# Fitting a nanobody around a phenylalanine

A phenylalanine on a helix, with aspartates, arginines and small side chains around it, was the most distinctive residue of this site. It belonged to the target, a Streptomyces protein containing a glycoside hydrolase family 20 zincin-like fold domain.

Target sequence, possibly one domain of the protein: MPAPTDWTPGPGHYRHTRATRLVADGPEERRVAGTLADDLRAAGHGTVPAVRGGARTGDIVIDVRPDRASLNTEGYELRSGARLSVTAATDTGTFCGTRTVLQLLGRP

Starting nanobody: QVQLQESGGGLVQAGGSLRLSCAVSGIPLHLYYSYWYRQAPGKQRELVAIITTRGYPYYADSAKGRFTISRDNTKNTVYLQMDNLKPEDTAVYYCNAQSLIENYWGQGTQVTVSS

Structure prediction before any mutation:
Amino acid sequence: MPAPTDWTPGPGHYRHTRATRLVADGPEERRVAGTLADDLRAAGHGTVPAVRGGARTGDIVIDVRPDRASLNTEGYELRSGARLSVTAATDTGTFCGTRTVLQLLGRP
Amino acid sequence: QVQLQESGGGLVQAGGSLRLSCAVSGIPLHLYYSYWYRQAPGKQRELVAIITTRGYPYYADSAKGRFTISRDNTKNTVYLQMDNLKPEDTAVYYCNAQSLIENYWGQGTQVTVSS
């Protein structure tokens, strides 16, 4: 069971679509994104491509920010709005955050 | 009918090593994400290590460089090799297997590290 991190969704509600992408710029983010893509396919969400660059509405963003010292190694921030973002100080933290993303999205 | 059985715990001196095993029956473990958690008295349960269905490991900071998670699919068993043990590693260690809809826990094995 991934460790929960305190967070509150933003005022907007994230909704994924067939145009949803996984935005992951670095190698650590891309590995986590690849695993999440596999899980999204297994959950029935189809192919969700992983890309680099700027995020659009509907994207899921995976972001390792080592300078977020207030987060522990499994801690993450999950922000919901026009896009869904998982931010953590480590790749382990972003992986843990993707477990919560899967719970939030459920099955189509 | 799913069972996760941890073993390999015990008393060890600081600097020593232990290998924990989690033997699993009732599910094919390679289709599950496998976790090791630990809980010391008076503390919250904390993540130690993760191994994905593809075999990729993730570690908590406290474990990085000292602990290694692995899986043997032919034995349907997940391992935690713990090296350079410290008194702070003293805890009950739990094996956990998860899929999208399933979540199974072992009963735990005690690890005690003396100075």

Numbering ran sequentially along each chain, without an antibody scheme. Every structure and every effect on binding came from computation, and none was measured. Each step edited the best design so far, called the incumbent, and was compared with it.

## Step 1

The binder received Tyr35→Asp in CDR1, Thr52→Ser and Tyr58→His in CDR2, and Leu100→Val in CDR3. Tyr35 had grazed target Phe95, Thr52 and Tyr58 had rested against it, and Leu100 had covered target Ala42, Ala43 and Leu102.

The mutant was predicted to bind far less avidly than the incumbent. It could not be placed reliably, and no single edit could be blamed.

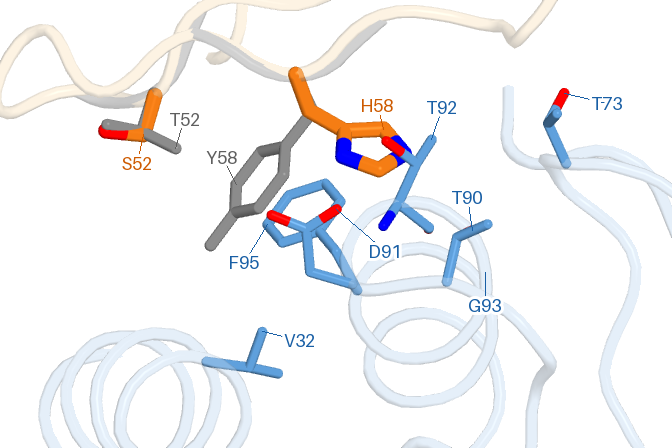
Tyr58→His and Thr52→Ser overlaid on the incumbent's pose near target Val32, Thr92 and Phe95, with old side chains gray, new ones orange and target residues blue. Only one of the repeated predictions is pictured each time, with dashes for its possible hydrogen bonds; some don't hold up in repeat predictions, and the text doesn't count them.

## Step 2

The edits were Tyr33→Phe, Tyr35→Trp, Tyr56→Trp and Leu100→Thr. On the target, the old residues had respectively hydrogen-bonded to Asp39, grazed Phe95, hydrogen-bonded to Arg31 and covered the alanine pair.

Predicted binding afterwards was weaker. The new rings all touched the target, but both hydrogen bonds vanished and Thr100 left the alanines. Those losses plausibly outweighed the packing of Trp35 against target Phe95 and Arg99.

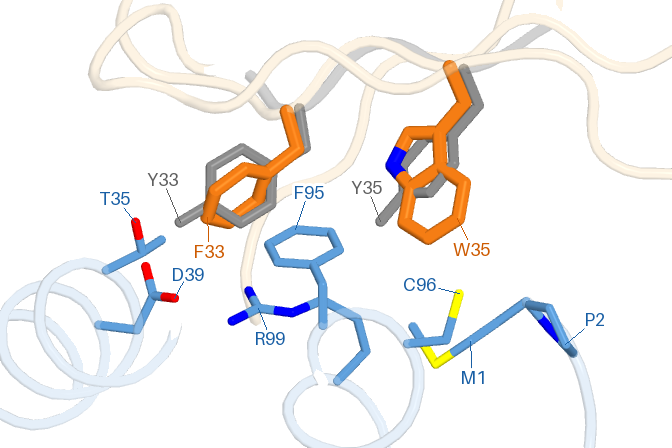
Tyr33→Phe and Tyr35→Trp with target Asp39, Phe95 and Arg99.

## Step 3

Thr52→Asp came with Gln98→Glu, Leu100→Ile and Ile101→Tyr in CDR3. Thr52 had touched target Phe95, Gln98 had skimmed target Met1, Leu100 had covered the alanines, and Ile101 had lacked a steady partner.

Binding to the target improved in the prediction, and this became the incumbent. Ile100 kept the alanines, Tyr101 met target Arg107, and binder Tyr35 settled against Phe95, while both new acids made only faint contact. Better packing may have helped, but no edit was isolated.

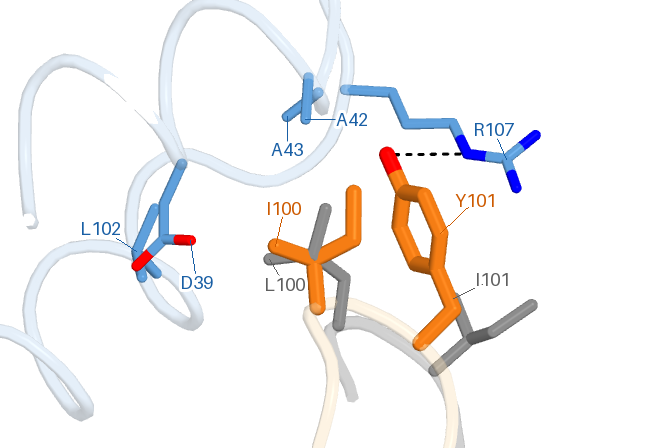
Leu100→Ile and Ile101→Tyr with target Ala42, Ala43 and Arg107.

## Step 4

Glu102→Gly removed a CDR3 side chain that had no lasting contact with the target.

Modelled binding with this edit improved, and it was carried forward. Gly102 found no partner either, but binder Glu98 gained a salt bridge to target Arg99. A more flexible loop, or one less acid nearby, perhaps let that pair form.

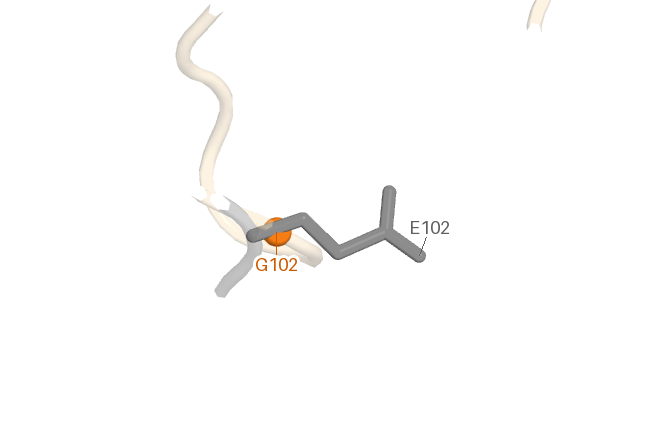
Glu102→Gly, with no target residue close enough to draw.

## Step 5

Arg54→Gly removed a CDR2 side chain that had formed a salt bridge with target Asp38 and a hydrogen bond to the backbone of target Gly34.

Checked in silico, it looked like a wash, and the incumbent stayed. Gly54 touched nothing steadily, suggesting that the arginine's bonds had barely repaid the cost of ordering it and stripping away its water.

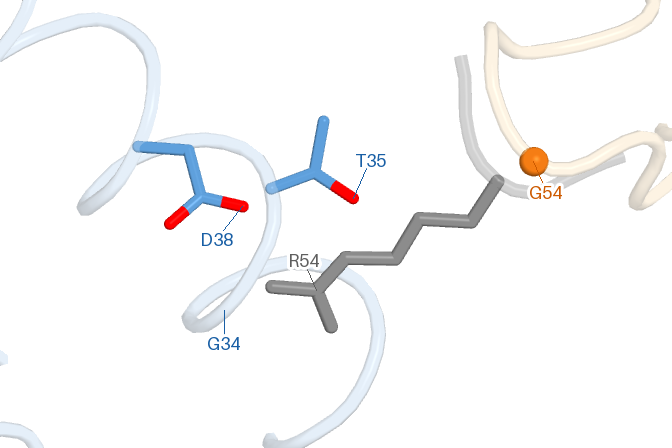
Arg54→Gly with target Gly34, Thr35 and Asp38.

## Step 6

Tyr35→Glu put an acid in place of a ring that had leaned on target Phe95.

In this binder, the edit sharply reduced predicted binding and was dropped. No dependable pose emerged. Burying a charge beside the phenylalanine was probably costly, even with target Arg99 nearby.

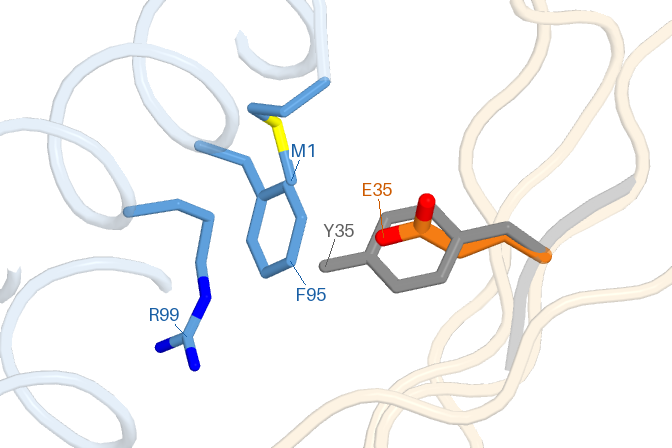
Tyr35→Glu overlaid on the incumbent's pose near target Met1, Phe95 and Arg99.

## Step 7

Tyr33→Glu, Tyr35→Glu, Tyr56→Asn and Tyr59→Thr replaced tyrosines whose target partners included Asp39, Phe95, Arg31 and Thr92, respectively.

The mutant was expected to bind much less avidly than the incumbent, and its placement was uncertain. Glu35 alone had done similar damage, so little could be learned about the other edits.

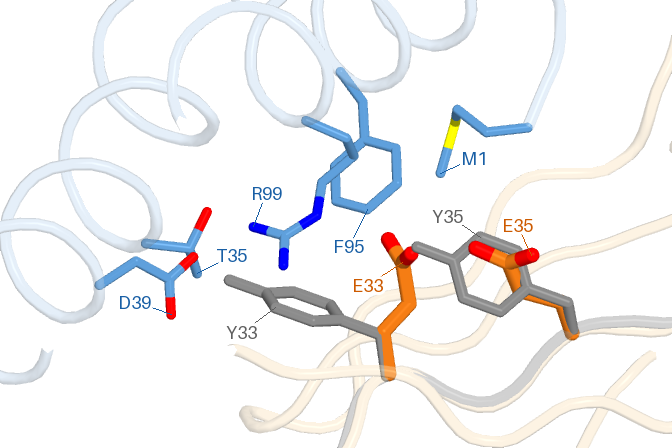
Tyr33→Glu and Tyr35→Glu overlaid on the incumbent's pose near target Asp39, Phe95 and Arg99.

## Step 8

Thr53→Ser accompanied Arg54→Leu. Thr53 had brushed target Thr35, and Arg54 had paired with target Asp38.

Computed binding after these edits was weaker, and neither new residue held a contact. Since glycine had been tolerated at 54, the likelier cause was leucine itself or the change at 53, rather than the missing salt bridge.

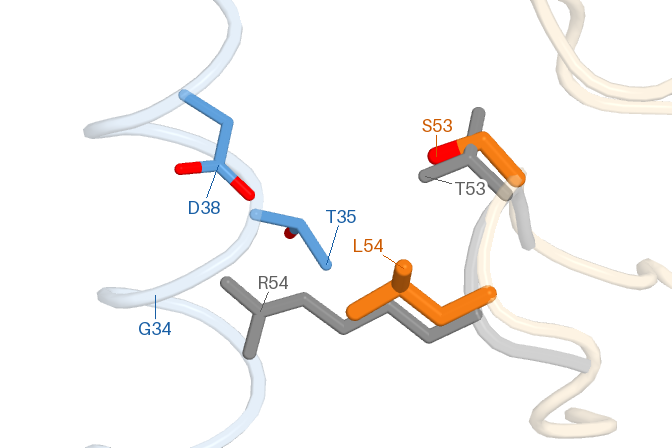
Arg54→Leu and Thr53→Ser with target Gly34, Thr35 and Asp38.

## Step 9

The edits were Tyr33→Leu, Ile50→Leu, Arg54→Asn and Tyr101→Phe. Tyr33 and Ile50 had lain against target Phe95, Arg54 against target Asp38, and Tyr101 only loosely against target Ala42.

Binding to the target fell steeply in the prediction, leaving no trustworthy pose. Reshaping two neighbours of Phe95 at once was one possible cause.

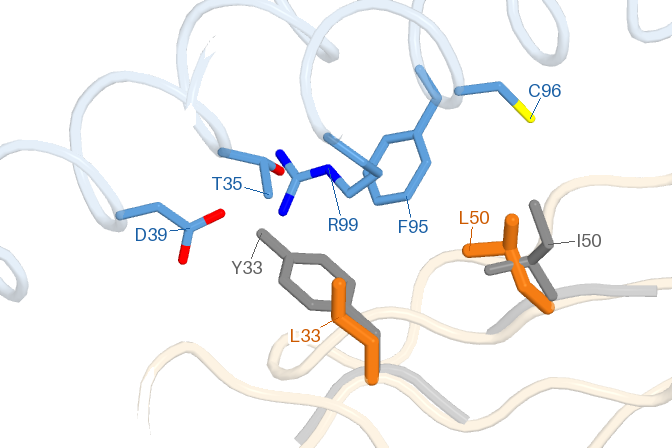
Tyr33→Leu and Ile50→Leu with target Asp39, Phe95 and Arg99.

## Step 10

Tyr58→Val shortened a residue nestled among target Val32, Asp91, Thr92 and Phe95.

Predicted binding with valine worsened greatly, and the binder had no well-defined position. A short, branched side chain presumably could not span the surface that the ring had covered.

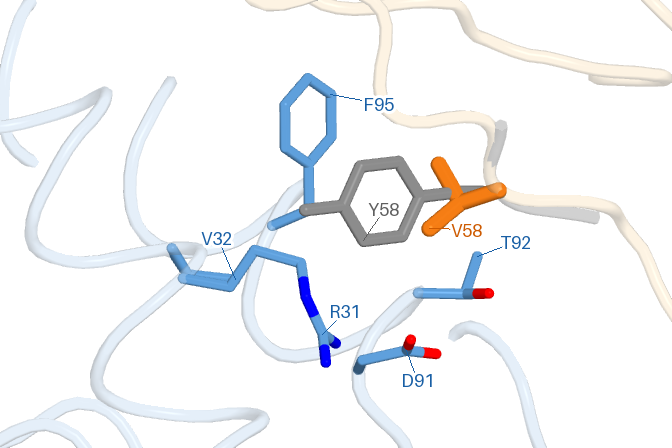
Tyr58→Val with target Val32, Asp91, Thr92 and Phe95.

## Step 11

Tyr35→Ser and Tyr56→Asp removed rings that had touched target Phe95 and Arg31, respectively.

In silico, the pair looked about even with the incumbent and was not kept. Ser35 lost contact, Asp56 grazed Arg31, and binder Tyr33 released target Asp39. Binder Asp52 perhaps compensated by hydrogen-bonding to target Thr35 and meeting Phe95. A ring at 35 thus seemed dispensable here.

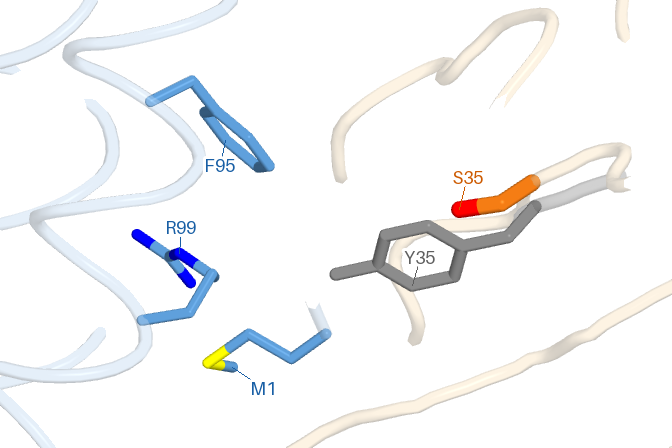
Tyr35→Ser with target Met1, Phe95 and Arg99.

## Step 12

Tyr33→Ile and Tyr58→Gln replaced two rings flanking target Phe95, the first also hydrogen-bonded to target Asp39.

In this binder, the edits greatly reduced expected binding and left no credible pose. This agreed with a need for tyrosine at 58, although Ile33 may have contributed.

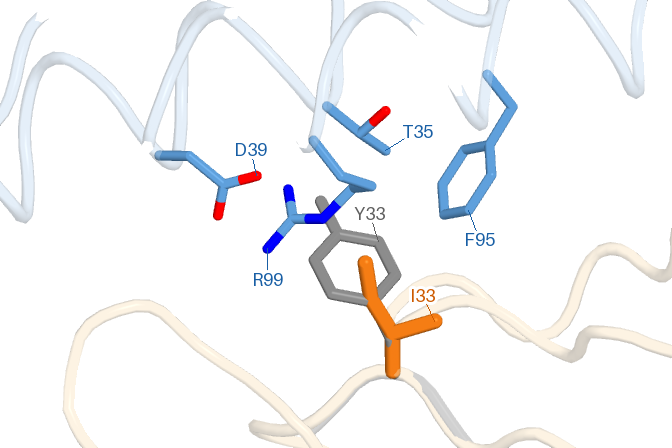
Tyr33→Ile overlaid on the incumbent's pose near target Asp39, Phe95 and Arg99.

## Step 13

Tyr101→Asn changed a residue that had only just reached target Ala42.

The mutant was predicted to bind about as well as the incumbent, which stayed. Asn101 hydrogen-bonded to target Arg107, but competition from water may have cancelled any benefit.

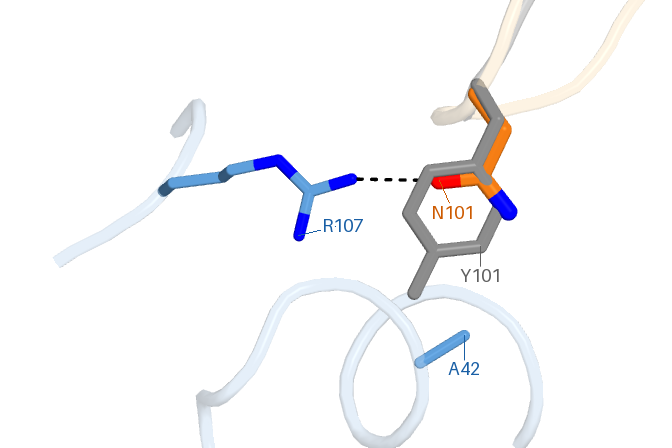
Tyr101→Asn with target Ala42 and Arg107.

## Step 14

Tyr56→Thr replaced the ring lying against target Arg31.

Modelled binding after the edit was weaker. Thr56 had no steady partner, and binder Tyr33 lost touch with target Thr35. A ring can stack on arginine, and the earlier aspartate could offer it an opposite charge, whereas threonine probably offered too little of anything.

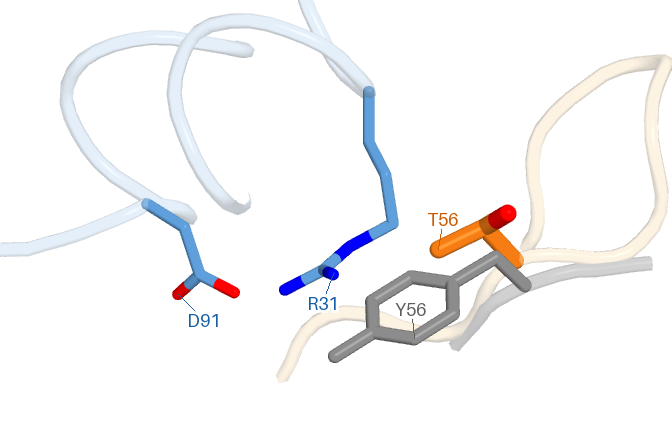
Tyr56→Thr with target Arg31 and Asp91.

## Step 15

Tyr33→His came with Arg54→Tyr. Tyr33 had touched target Thr35, Phe95 and Arg99 while hydrogen-bonding to Asp39, and Arg54 had bridged to target Asp38.

Binding to the target was computed to improve, making this the incumbent. His33 stayed on Phe95 and hydrogen-bonded to both Asp39 and Arg99, as suits a ring able to donate and accept. Tyr54 lay across target Thr35 and Asp38, hydrogen-bonding to the latter. Either edit could have supplied the gain.

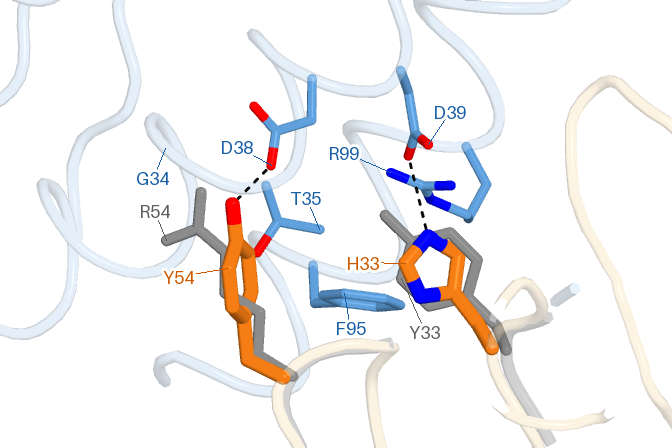
Tyr33→His and Arg54→Tyr with target Asp38, Asp39, Phe95 and Arg99.

## Step 16

Ile50→Leu and Ile100→Asp altered the contacts with target Phe95 and with target Ala42 and Ala43, respectively.

Predicted binding with these edits worsened severely, and no convincing pose remained. An acid probably suited the nonpolar alanines poorly, but Leu50, also present in step 9, could not be cleared.

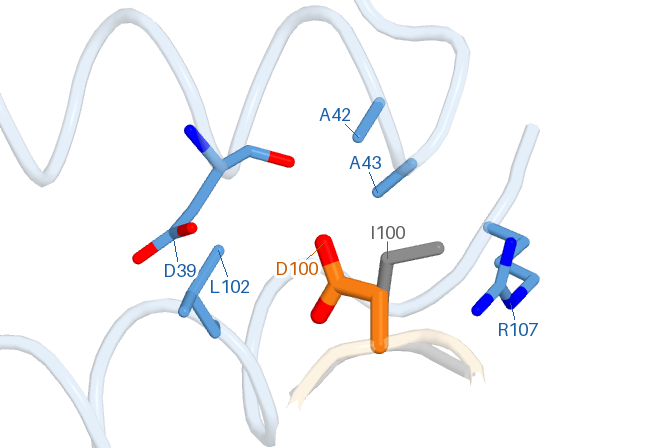
Ile100→Asp with target Asp39, Ala42 and Ala43.

## Step 17

The edits were Tyr35→Ala and Tyr59→Leu. Tyr35 had touched target Met1 and Phe95, and Tyr59 had made a backbone hydrogen bond to target Thr92.

Checked in silico, this looked like a downgrade. Leu59 kept the backbone bond while Ala35 lost its contacts, which pointed to lost packing at 35, though serine's earlier tolerance left that uncertain.

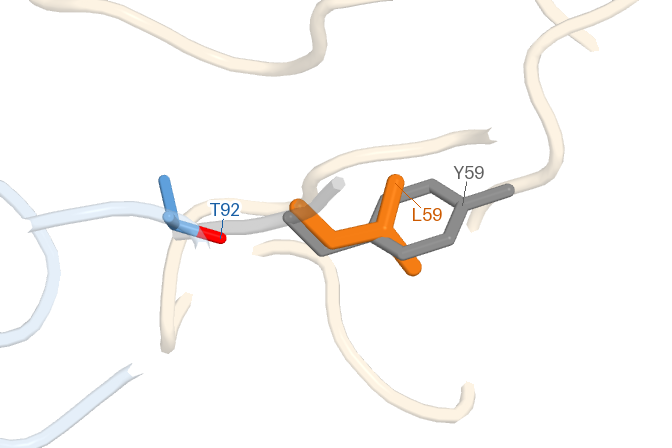
Tyr59→Leu with target Thr92.

## Step 18

Asp52→Met lengthened a side chain that had sat against target Phe95.

In this binder, the edit greatly reduced predicted binding. Met52 touched target Thr35 and Phe95, but binder Tyr54 switched its hydrogen bond from target Asp38 to Thr35. Binder Tyr58 lost target Val32, and binder Tyr59 lost its bond to target Thr92. The extra bulk seemingly displaced CDR2.

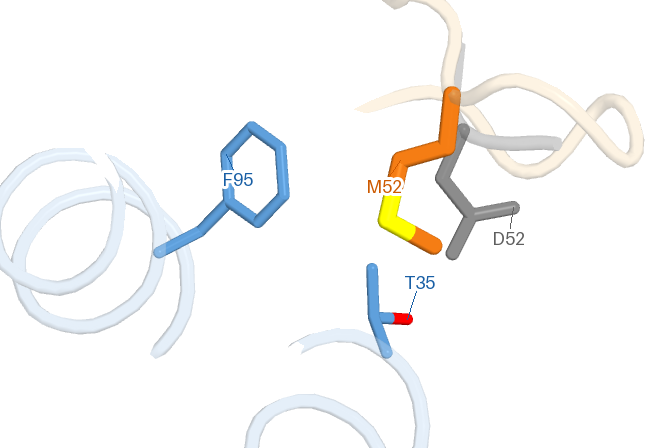
Asp52→Met with target Thr35 and Phe95.

## What the target wanted

The best design came from step 15 and was predicted to bind far better than the start. It carried Tyr33→His, Thr52→Asp, Arg54→Tyr, Gln98→Glu, Leu100→Ile, Ile101→Tyr and Glu102→Gly.

Final sequence: QVQLQESGGGLVQAGGSLRLSCAVSGIPLHLYHSYWYRQAPGKQRELVAIIDTYGYPYYADSAKGRFTISRDNTKNTVYLQMDNLKPEDTAVYYCNAESIYGNYWGQGTQVTVSS

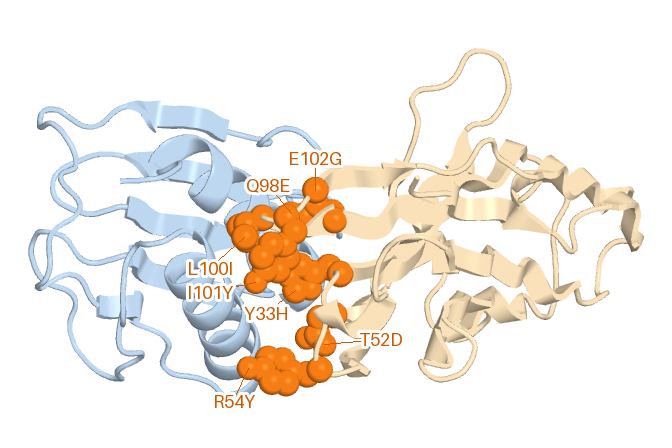
The final complex, with the target pale blue, the binder pale orange and side chains that differ from the start as orange spheres.

The predictions favored enclosing target Phe95 with binder His33, Tyr35, Ile50, a short residue at 52 and Tyr58, the last supported by a single edit. Around that core they favored a ring at 56 against target Arg31 and a nonpolar residue at 100 over target Ala42 and Ala43. His33 and Tyr54, favored as a pair, served the target's aspartates, and Glu98 reached target Arg99 once binder position 102 was glycine.

The predictions disfavored an acid at 35, methionine's bulk at 52, threonine at 56 and valine at 58. Polar residues at 100, leucine at 50 and nonaromatic residues at 33 were suspect, but appeared only alongside other edits. Losing the salt bridge at 54 or adding a hydrogen bond at 101 changed little, so the predictions favored securing the fit around the phenylalanine first.